Engineer: The target is a bacterial plasmid stabilization protein, with this sequence: MTIFYEERFEFDISEVVEYISEDSRAKGKKFAREIRQAILKIPAFPYKHRQSIYFKDDTIRDLIYKGYVIAYMIDEESESITILGMIKYKEKW

The starting binder is a nanobody, numbered sequentially along its chain: EVQLVESGGGVVQPGGSLRLSCAASGSISDRNVRAWYRQAPGKQRELVALILDDDSTESADSVKGRFTISRVNAKDTVYLQMNSLRPEDTALYYCYMVQSRGRVATVYWGQGTLVTVSS

Modelled complex:
């Protein structure tokens, strides 16, 4: 099983961490660790999280954490998971 | 490529202790995450404990205060110290590793080591 991080996700998380870090650098670092920790659990149960409400595709799931949505795609054929992006809940992709 | 080898499983009485080991070999990055999962008969696999590359840890509520994950980076080895064992801890225990290289993280699973807690 391989996890791919799309460039959009790297941008999205950096923007959120920067925003949080304006309040507290420690909170920004903690948030980044917590997001990484949540993503690293996905391979054990790829379909545990709900089907994405933003993408009409059963292979795309939404991980919800502290008001943010992390969309990821499951590819069973290649045994991979792609982390597509991260937005604040109810925002548009 | 990485291979994970678990050891230390066995049969123990309730209230006993065991220490599981998971040695990693091959091309191992300094920044990897290690974990233990378990699967009891008829149940889904569940996370037991996790250790990040900064040595921060997380444990399942069902094992908090009883199980401790640790690592020795010089040996590329993680341990699970299991104390106050209960019959419900009987399971096949798997070690798990994720290591990142750029925007790619690769997941590795061990073969599992059996822990049986019975009187």
């Amino acid at each position: 099983m391989t996890i791919f991080y799309e460039e959009r996700f790297e941008f999205d998380i950096s923007e959120v961490v920067e925003y949080i870090s304006e309040d507290s650098r420690a909170k920004g670092k903690k948030f980044a660790r917590e997001i990484r920790q949540a993503i690293l659990k996905i391979p054990a149960f790829p379909y545990k999280h709900r089907q994405s409400i933003y993408f009409k595709d059963d292979t795309i799931r939404d991980l919800i954490y502290k008001g943010y949505v992390i969309a990821y795609m499951i590819d069973e054929e290649s045994e991979s998971i792609t982390i597509l992006g991260m937005i604040k809940y109810k925002e548009k992709w | 490529e990485v291979q994970l080898v678990e050891s230390g499983g066995g049969v123990v009485q309730p209230g006993g202790s065991l220490r599981l080991s998971c040695a990693a070999s091959g091309s191992i990055s300094d920044r990897n995450v290690r974990a233990w999962y378990r699967q009891a008969p008829g149940k889904q696999r569940e996370l037991v404990a996790l250790i990040l590359d900064d040595d921060s840890t997380e444990s399942a509520d069902s094992v908090k205060g009883r199980f401790t994950i640790s690592r020795v980076n010089a040996k590329d080895t993680v341990y699970l110290q299991m104390n106050s064992l209960r019959p419900e801890d009987t399971a096949l225990y798997y070690c798990y590793m994720v290591q990142s290289r750029g925007r790619v993280a690769t997941v590795y699973w061990g073969q599992g080591t059996l822990v049986t807690v019975s009187s």

Analyst: All the structures and binding effects here are computed predictions, and none is a measurement.

Engineer: What does Val33Arg do in the binder's CDR1?

Analyst: It is predicted to diminish binding relative to the starting design. The binder's Val33 rests against Leu40, on a target helix, and with arginine there the complex has no reliable modelled arrangement. The target's Arg36 lies about a turn away on that helix, so a plausible reading is that a long, positive side chain is repelled by its neighbor. Valine stays.

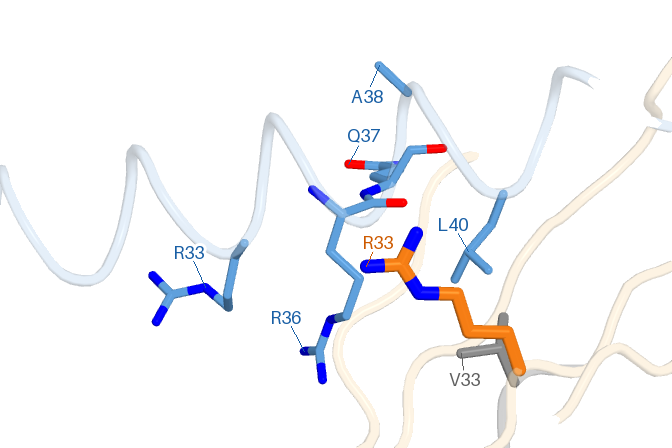
Val33Arg is laid onto the earlier design's pose near target Arg33, Arg36, Gln37 and Leu40, with the old side chain gray, the new one orange and the target's residues blue. Only one of the repeated predictions is pictured each time, with dashes for its possible hydrogen bonds; the text goes by what most predictions agree on, which may be fewer bonds.

Engineer: How about Arg103Ser, in CDR3?

Analyst: Predicted affinity falls. The binder's Arg103 forms a backbone-to-backbone hydrogen bond with the target's Tyr5 and lies against Tyr5, Glu7 and Glu10. The serine variant cannot be placed on the target with confidence. Serine could in principle make the same backbone bond, which suggests that what is missing is arginine's reach, its positive charge near those glutamates, or both.

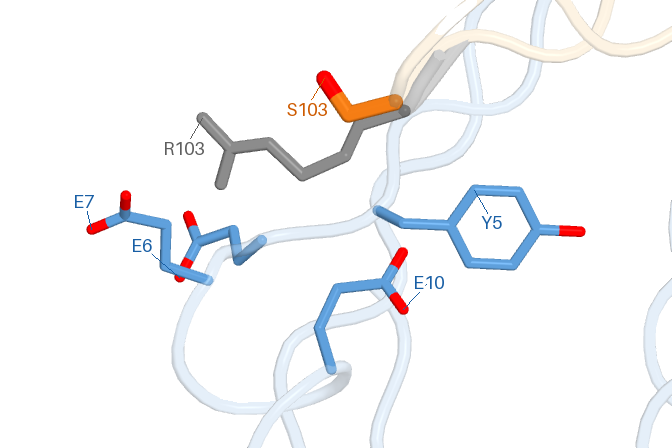
Arg103Ser is shown beside target Tyr5, Glu6, Glu7 and Glu10.

Engineer: Further along CDR3, what happens with Val107Gln?

Analyst: That variant is inferior to the starting design by the score. The binder's Val107 hydrogen-bonds through its backbone to the target's Met1, while its side chain nestles among Met1, Ile3 and Pro43. Glutamine leaves the pose uncertain. It is longer and polar, so it probably fits this nonpolar spot poorly, and valine's branched shape is also better suited to an extended backbone.

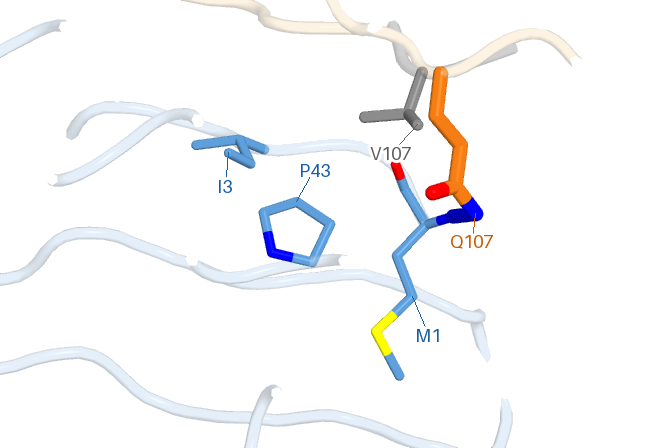
Val107Gln is shown with target Met1, Ile3 and Pro43.

Engineer: And reversing the charge at binder position 103, with Arg103Glu?

Analyst: Predicted affinity decreases. Arginine's contacts with the target's Tyr5, Glu7 and Glu10 give way to a complex with no dependable geometry. Glutamate would bring negative charge to an already acidic patch, so repulsion is a reasonable inference. Neutral serine also fares worse, however, so losing the arginine may be enough by itself.

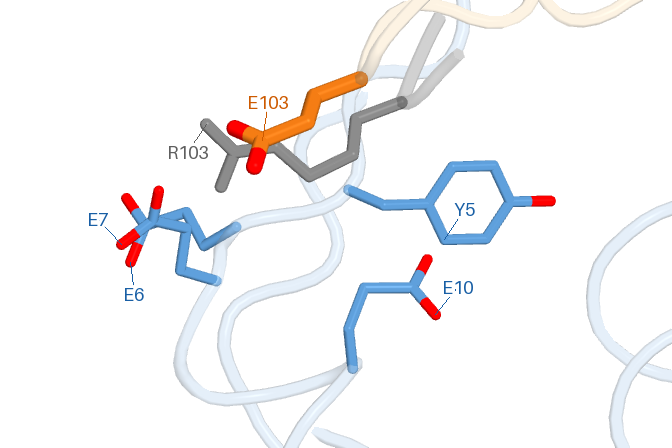
Arg103Glu is drawn next to target Tyr5, Glu6, Glu7 and Glu10.

Engineer: What about a hydrophobic side chain there, Arg103Ile?

Analyst: This substitution is predicted to diminish binding too, and no trustworthy pose emerges. Isoleucine might imitate the nonpolar stem of arginine against the target's Tyr5, but it offers nothing to Glu7 or Glu10. With small polar, acidic and hydrophobic replacements all behind the original, the site appears to prefer a long, positive side chain. Arg103 is retained.

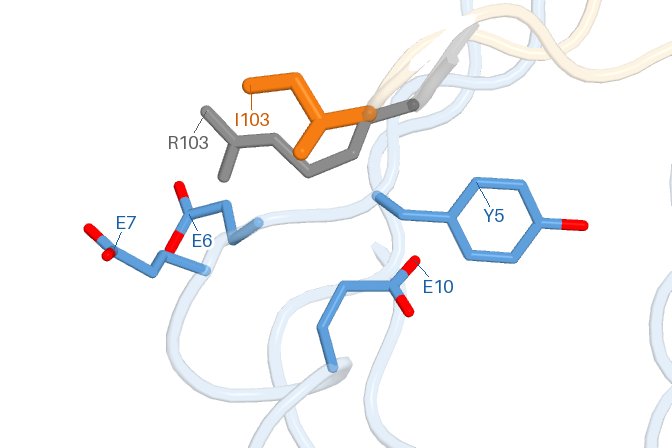
Arg103Ile appears alongside target Tyr5, Glu6, Glu7 and Glu10.

Engineer: How does the binder fare with Val107Leu?

Analyst: Its predicted affinity drops below that of the starting design. Valine fits against the target's Met1, Ile3 and Pro43, whereas the leucine variant has no well-defined position on the target. Leucine is nonpolar, so polarity cannot be the whole explanation at this site. Like glutamine, it is longer than valine and lacks the branch next to the backbone, which points to size and shape.

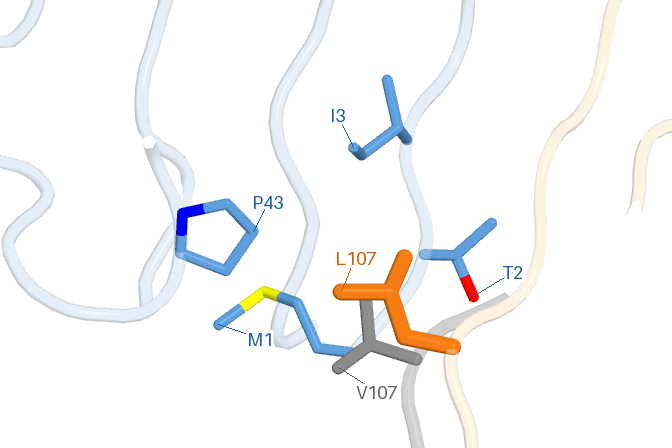
Val107Leu is shown near target Met1, Thr2, Ile3 and Pro43.

Engineer: In CDR2, what is the effect of Glu58Asp?

Analyst: By the score, it is inferior to the starting design. The binder's Glu58 touches the target's Gln37 and forms a salt bridge with Lys41. With aspartate, the docking becomes uncertain. The charge is the same but the side chain is one carbon shorter, so it may no longer reach the lysine comfortably. Glutamate stays.

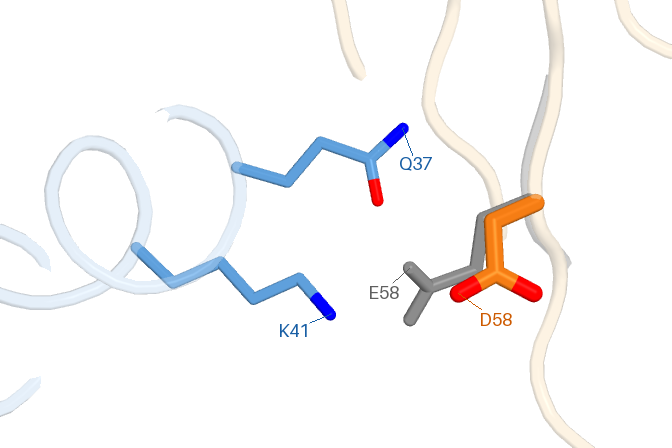
Glu58Asp is drawn with target Gln37 and Lys41.

Engineer: Also in CDR2, what comes of Leu50Thr?

Analyst: Predicted affinity is essentially unchanged. The binder's Leu50 leans on the target's Gln37, while the smaller threonine only grazes it. Elsewhere, the contact between binder Gln44 and target Phe45 disappears. Neither contact seems to contribute much here, but the variant offers no gain, so the starting design remains the best design so far.

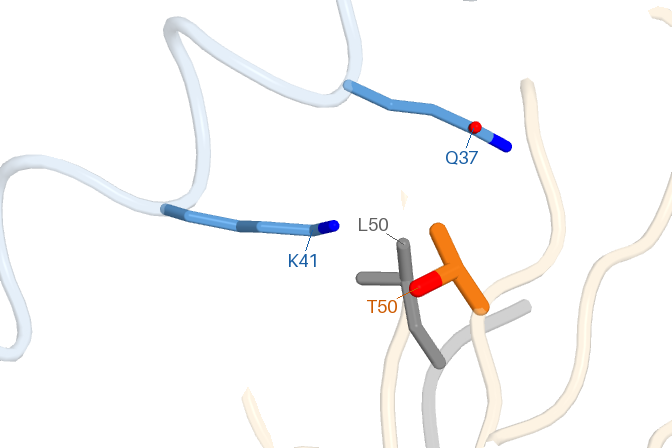
Leu50Thr is shown beside target Gln37 and Lys41.

Engineer: What about Val98Ile, near the start of CDR3?

Analyst: Predicted affinity decreases. The binder's Val98 sits against the target's Leu40, and the isoleucine variant yields no convincing pose. Isoleucine keeps the branching and the nonpolar character and adds just one carbon, so the likeliest interpretation is that there is little spare room by Leu40. Valine is kept.

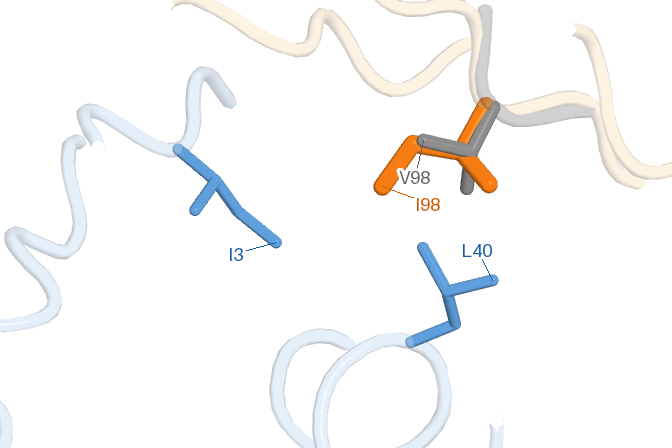
Val98Ile appears with target Ile3 and Leu40.

Engineer: And its neighbor in the binder, with Gln99Asn?

Analyst: Predicted affinity rises sharply over the starting design. Neither glutamine nor asparagine makes a persistent contact with the target, so the contacts do not explain the gain. The shorter amide might help CDR3 settle into a suitable shape, but that is conjecture. This variant becomes the best design so far, and Asn99 is carried forward.

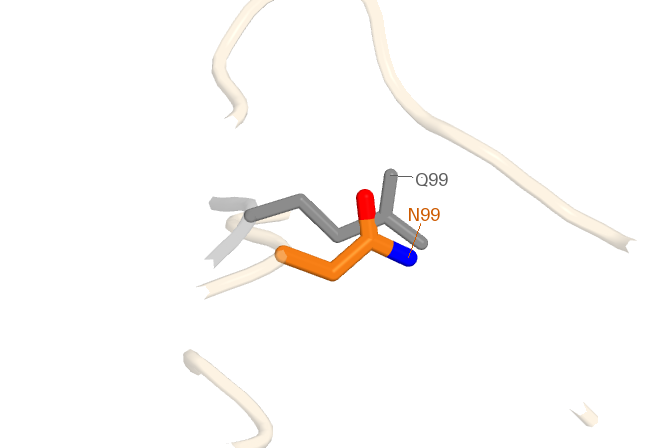
Gln99Asn is shown with no target residue close enough to be drawn.

Engineer: On that background, what does Val107Tyr do?

Analyst: It is predicted to diminish binding severely compared with the best design so far. In that design, the binder's Val107 has its backbone hydrogen bond to the target's Met1 and contacts Met1 and Pro43. With tyrosine, no reliable pose is found. The bulky ring probably cannot fit without disturbing the backbone pairing, in keeping with the results for glutamine and leucine, which are also larger than valine. Val107 stays.

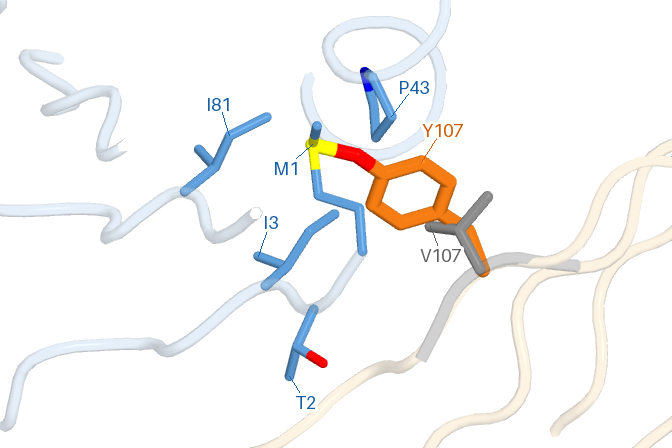
Val107Tyr is drawn among target Met1, Thr2, Ile3, Pro43 and Ile81.

Engineer: One residue earlier in CDR3, how does Thr106Glu turn out?

Analyst: It is superior by the score to the best design so far. The binder's Thr106 only brushes the target's Met1 and Thr2, and glutamate does much the same in this variant, so the contacts offer no clear cause. A longer, negative side chain may suit the polar surroundings at the start of the target chain, though that is only an inference. Glu106 joins Asn99 in the best design so far.

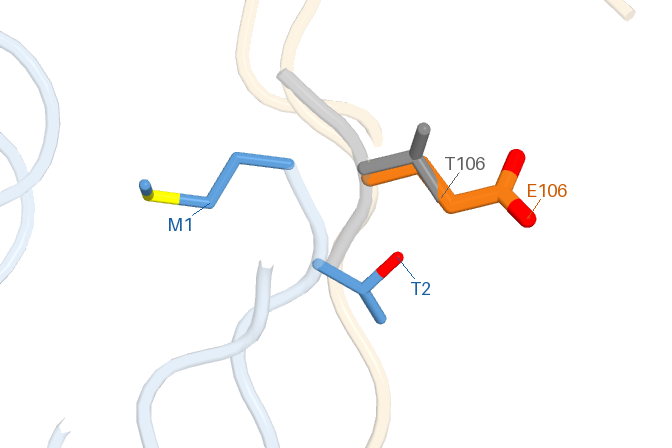
Thr106Glu is shown next to target Met1 and Thr2.

Engineer: Back in CDR1, what happens with Val33Asp?

Analyst: Predicted affinity increases again. Valine contacts only the target's Leu40, while aspartate keeps that contact and adds a salt bridge to the target's Arg36. The binder's Leu50 also regains a contact with target Gln37. Set beside the poorer result for arginine at this position, this suggests that charge matters: a short acid complements Arg36, where a long base would oppose it. The best design so far now carries Asp33, Asn99 and Glu106.

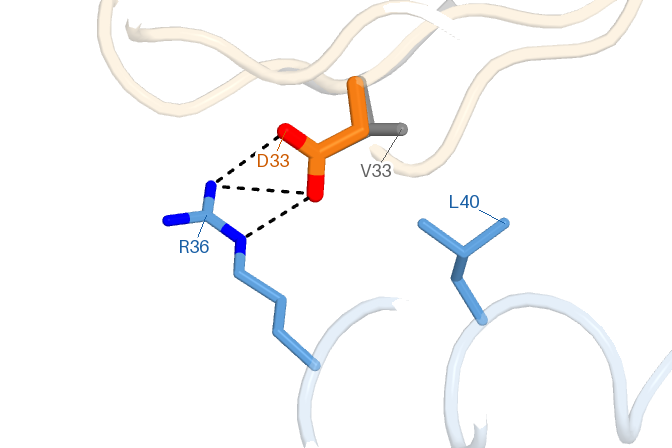
Val33Asp is drawn with target Arg36 and Leu40.

Engineer: What does Leu52His do in CDR2?

Analyst: Predicted affinity falls relative to the best design so far. The binder's Leu52 lies against the target's Arg33 and Gln37. Histidine still touches Gln37 and hydrogen-bonds to it, but loses Arg33. The salt bridge from binder Asp33 to target Arg36 also goes, as does the contact from binder Gln44 to target Phe45, and binder Leu50 shifts from Gln37 to Lys41. The new hydrogen bond apparently does not repay these losses, so leucine is kept.

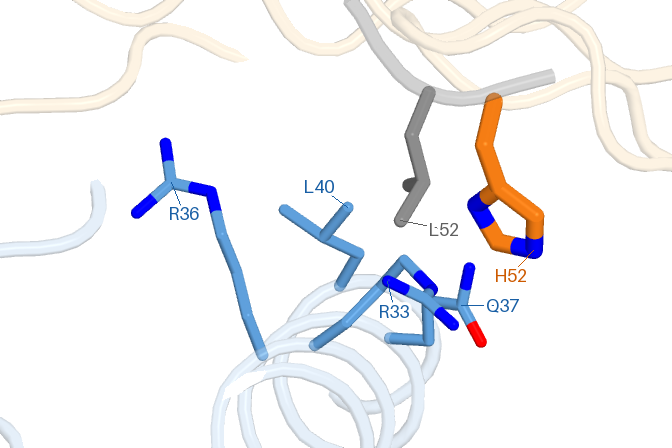
Leu52His is shown near target Arg33, Arg36, Gln37 and Leu40.

Engineer: How about trimming binder position 50, with Leu50Ala?

Analyst: The variant is about level with the best design so far by the score. Alanine gives up leucine's contact with the target's Gln37, and the binder's Glu58 now touches that residue. Binder Asp33 loses its contact with target Leu40, while an unfavorable approach between binder Arg31 and target Arg36, both positive, disappears. These shifts may offset one another. As with threonine, a smaller side chain is tolerated without benefit, so Leu50 remains.

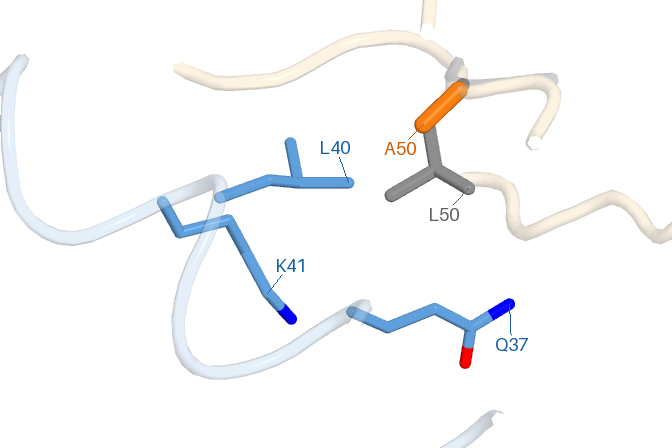
Leu50Ala appears with target Gln37, Leu40 and Lys41.

Engineer: And Thr57Met, in the same loop?

Analyst: Predicted affinity holds roughly steady against the best design so far. The binder's Thr57 has only a glancing contact with the target's Gln37, and so does methionine. The position seems to lie at the rim, where extra nonpolar length finds little to engage. The substitution is not carried forward.

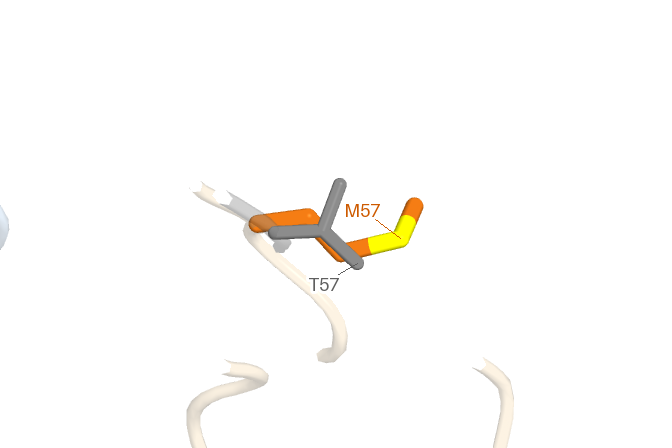
Thr57Met is shown without target residues, none being near enough to draw.

Engineer: Which design is best overall?

Analyst: The one combining Val33Asp, Gln99Asn and Thr106Glu, which is far superior to the starting design by the score and has a confidently predicted interface. Its sequence is: EVQLVESGGGVVQPGGSLRLSCAASGSISDRNDRAWYRQAPGKQRELVALILDDDSTESADSVKGRFTISRVNAKDTVYLQMNSLRPEDTALYYCYMVNSRGRVAEVYWGQGTLVTVSS

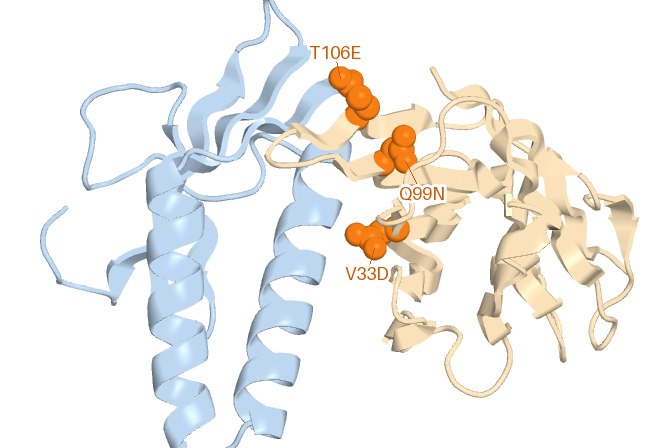
The whole final complex is shown with the target pale blue, the binder pale orange and the side chains that differ from the start as orange spheres.

Engineer: What does this target want from a binder?

Analyst: The predictions favor a CDR3 that pairs with the target's first strand, through backbone hydrogen bonds from binder Arg103, Ala105 and Val107 to target Tyr5, Ile3 and Met1. They favor long, positive arginine at 103, which in the final model forms a salt bridge with target Glu7, and compact valine at 107. Glutamate is preferred to threonine at 106, where it hydrogen-bonds to target Thr2 in that model. Asparagine is strongly preferred to glutamine at 99, for reasons the contacts leave open.

Along the target's helix, the predictions favor acids facing the basic residues: binder Asp33 and Asp53 for Arg36, and Glu58 for Lys41. Nonpolar side chains fill in around them, with binder Val98 against Leu40 and Leu52 against Arg33 and Gln37. The framework's Leu47 meets target Lys41, and its Tyr37 and Trp109 meet target Ala44, though these are not varied. Binder positions 50 and 57 tolerate the replacements tried.

The predictions argue against enlarging the binder's Val98 or Val107, replacing Arg103, shortening Glu58, putting arginine at 33, or trading Leu52 for histidine.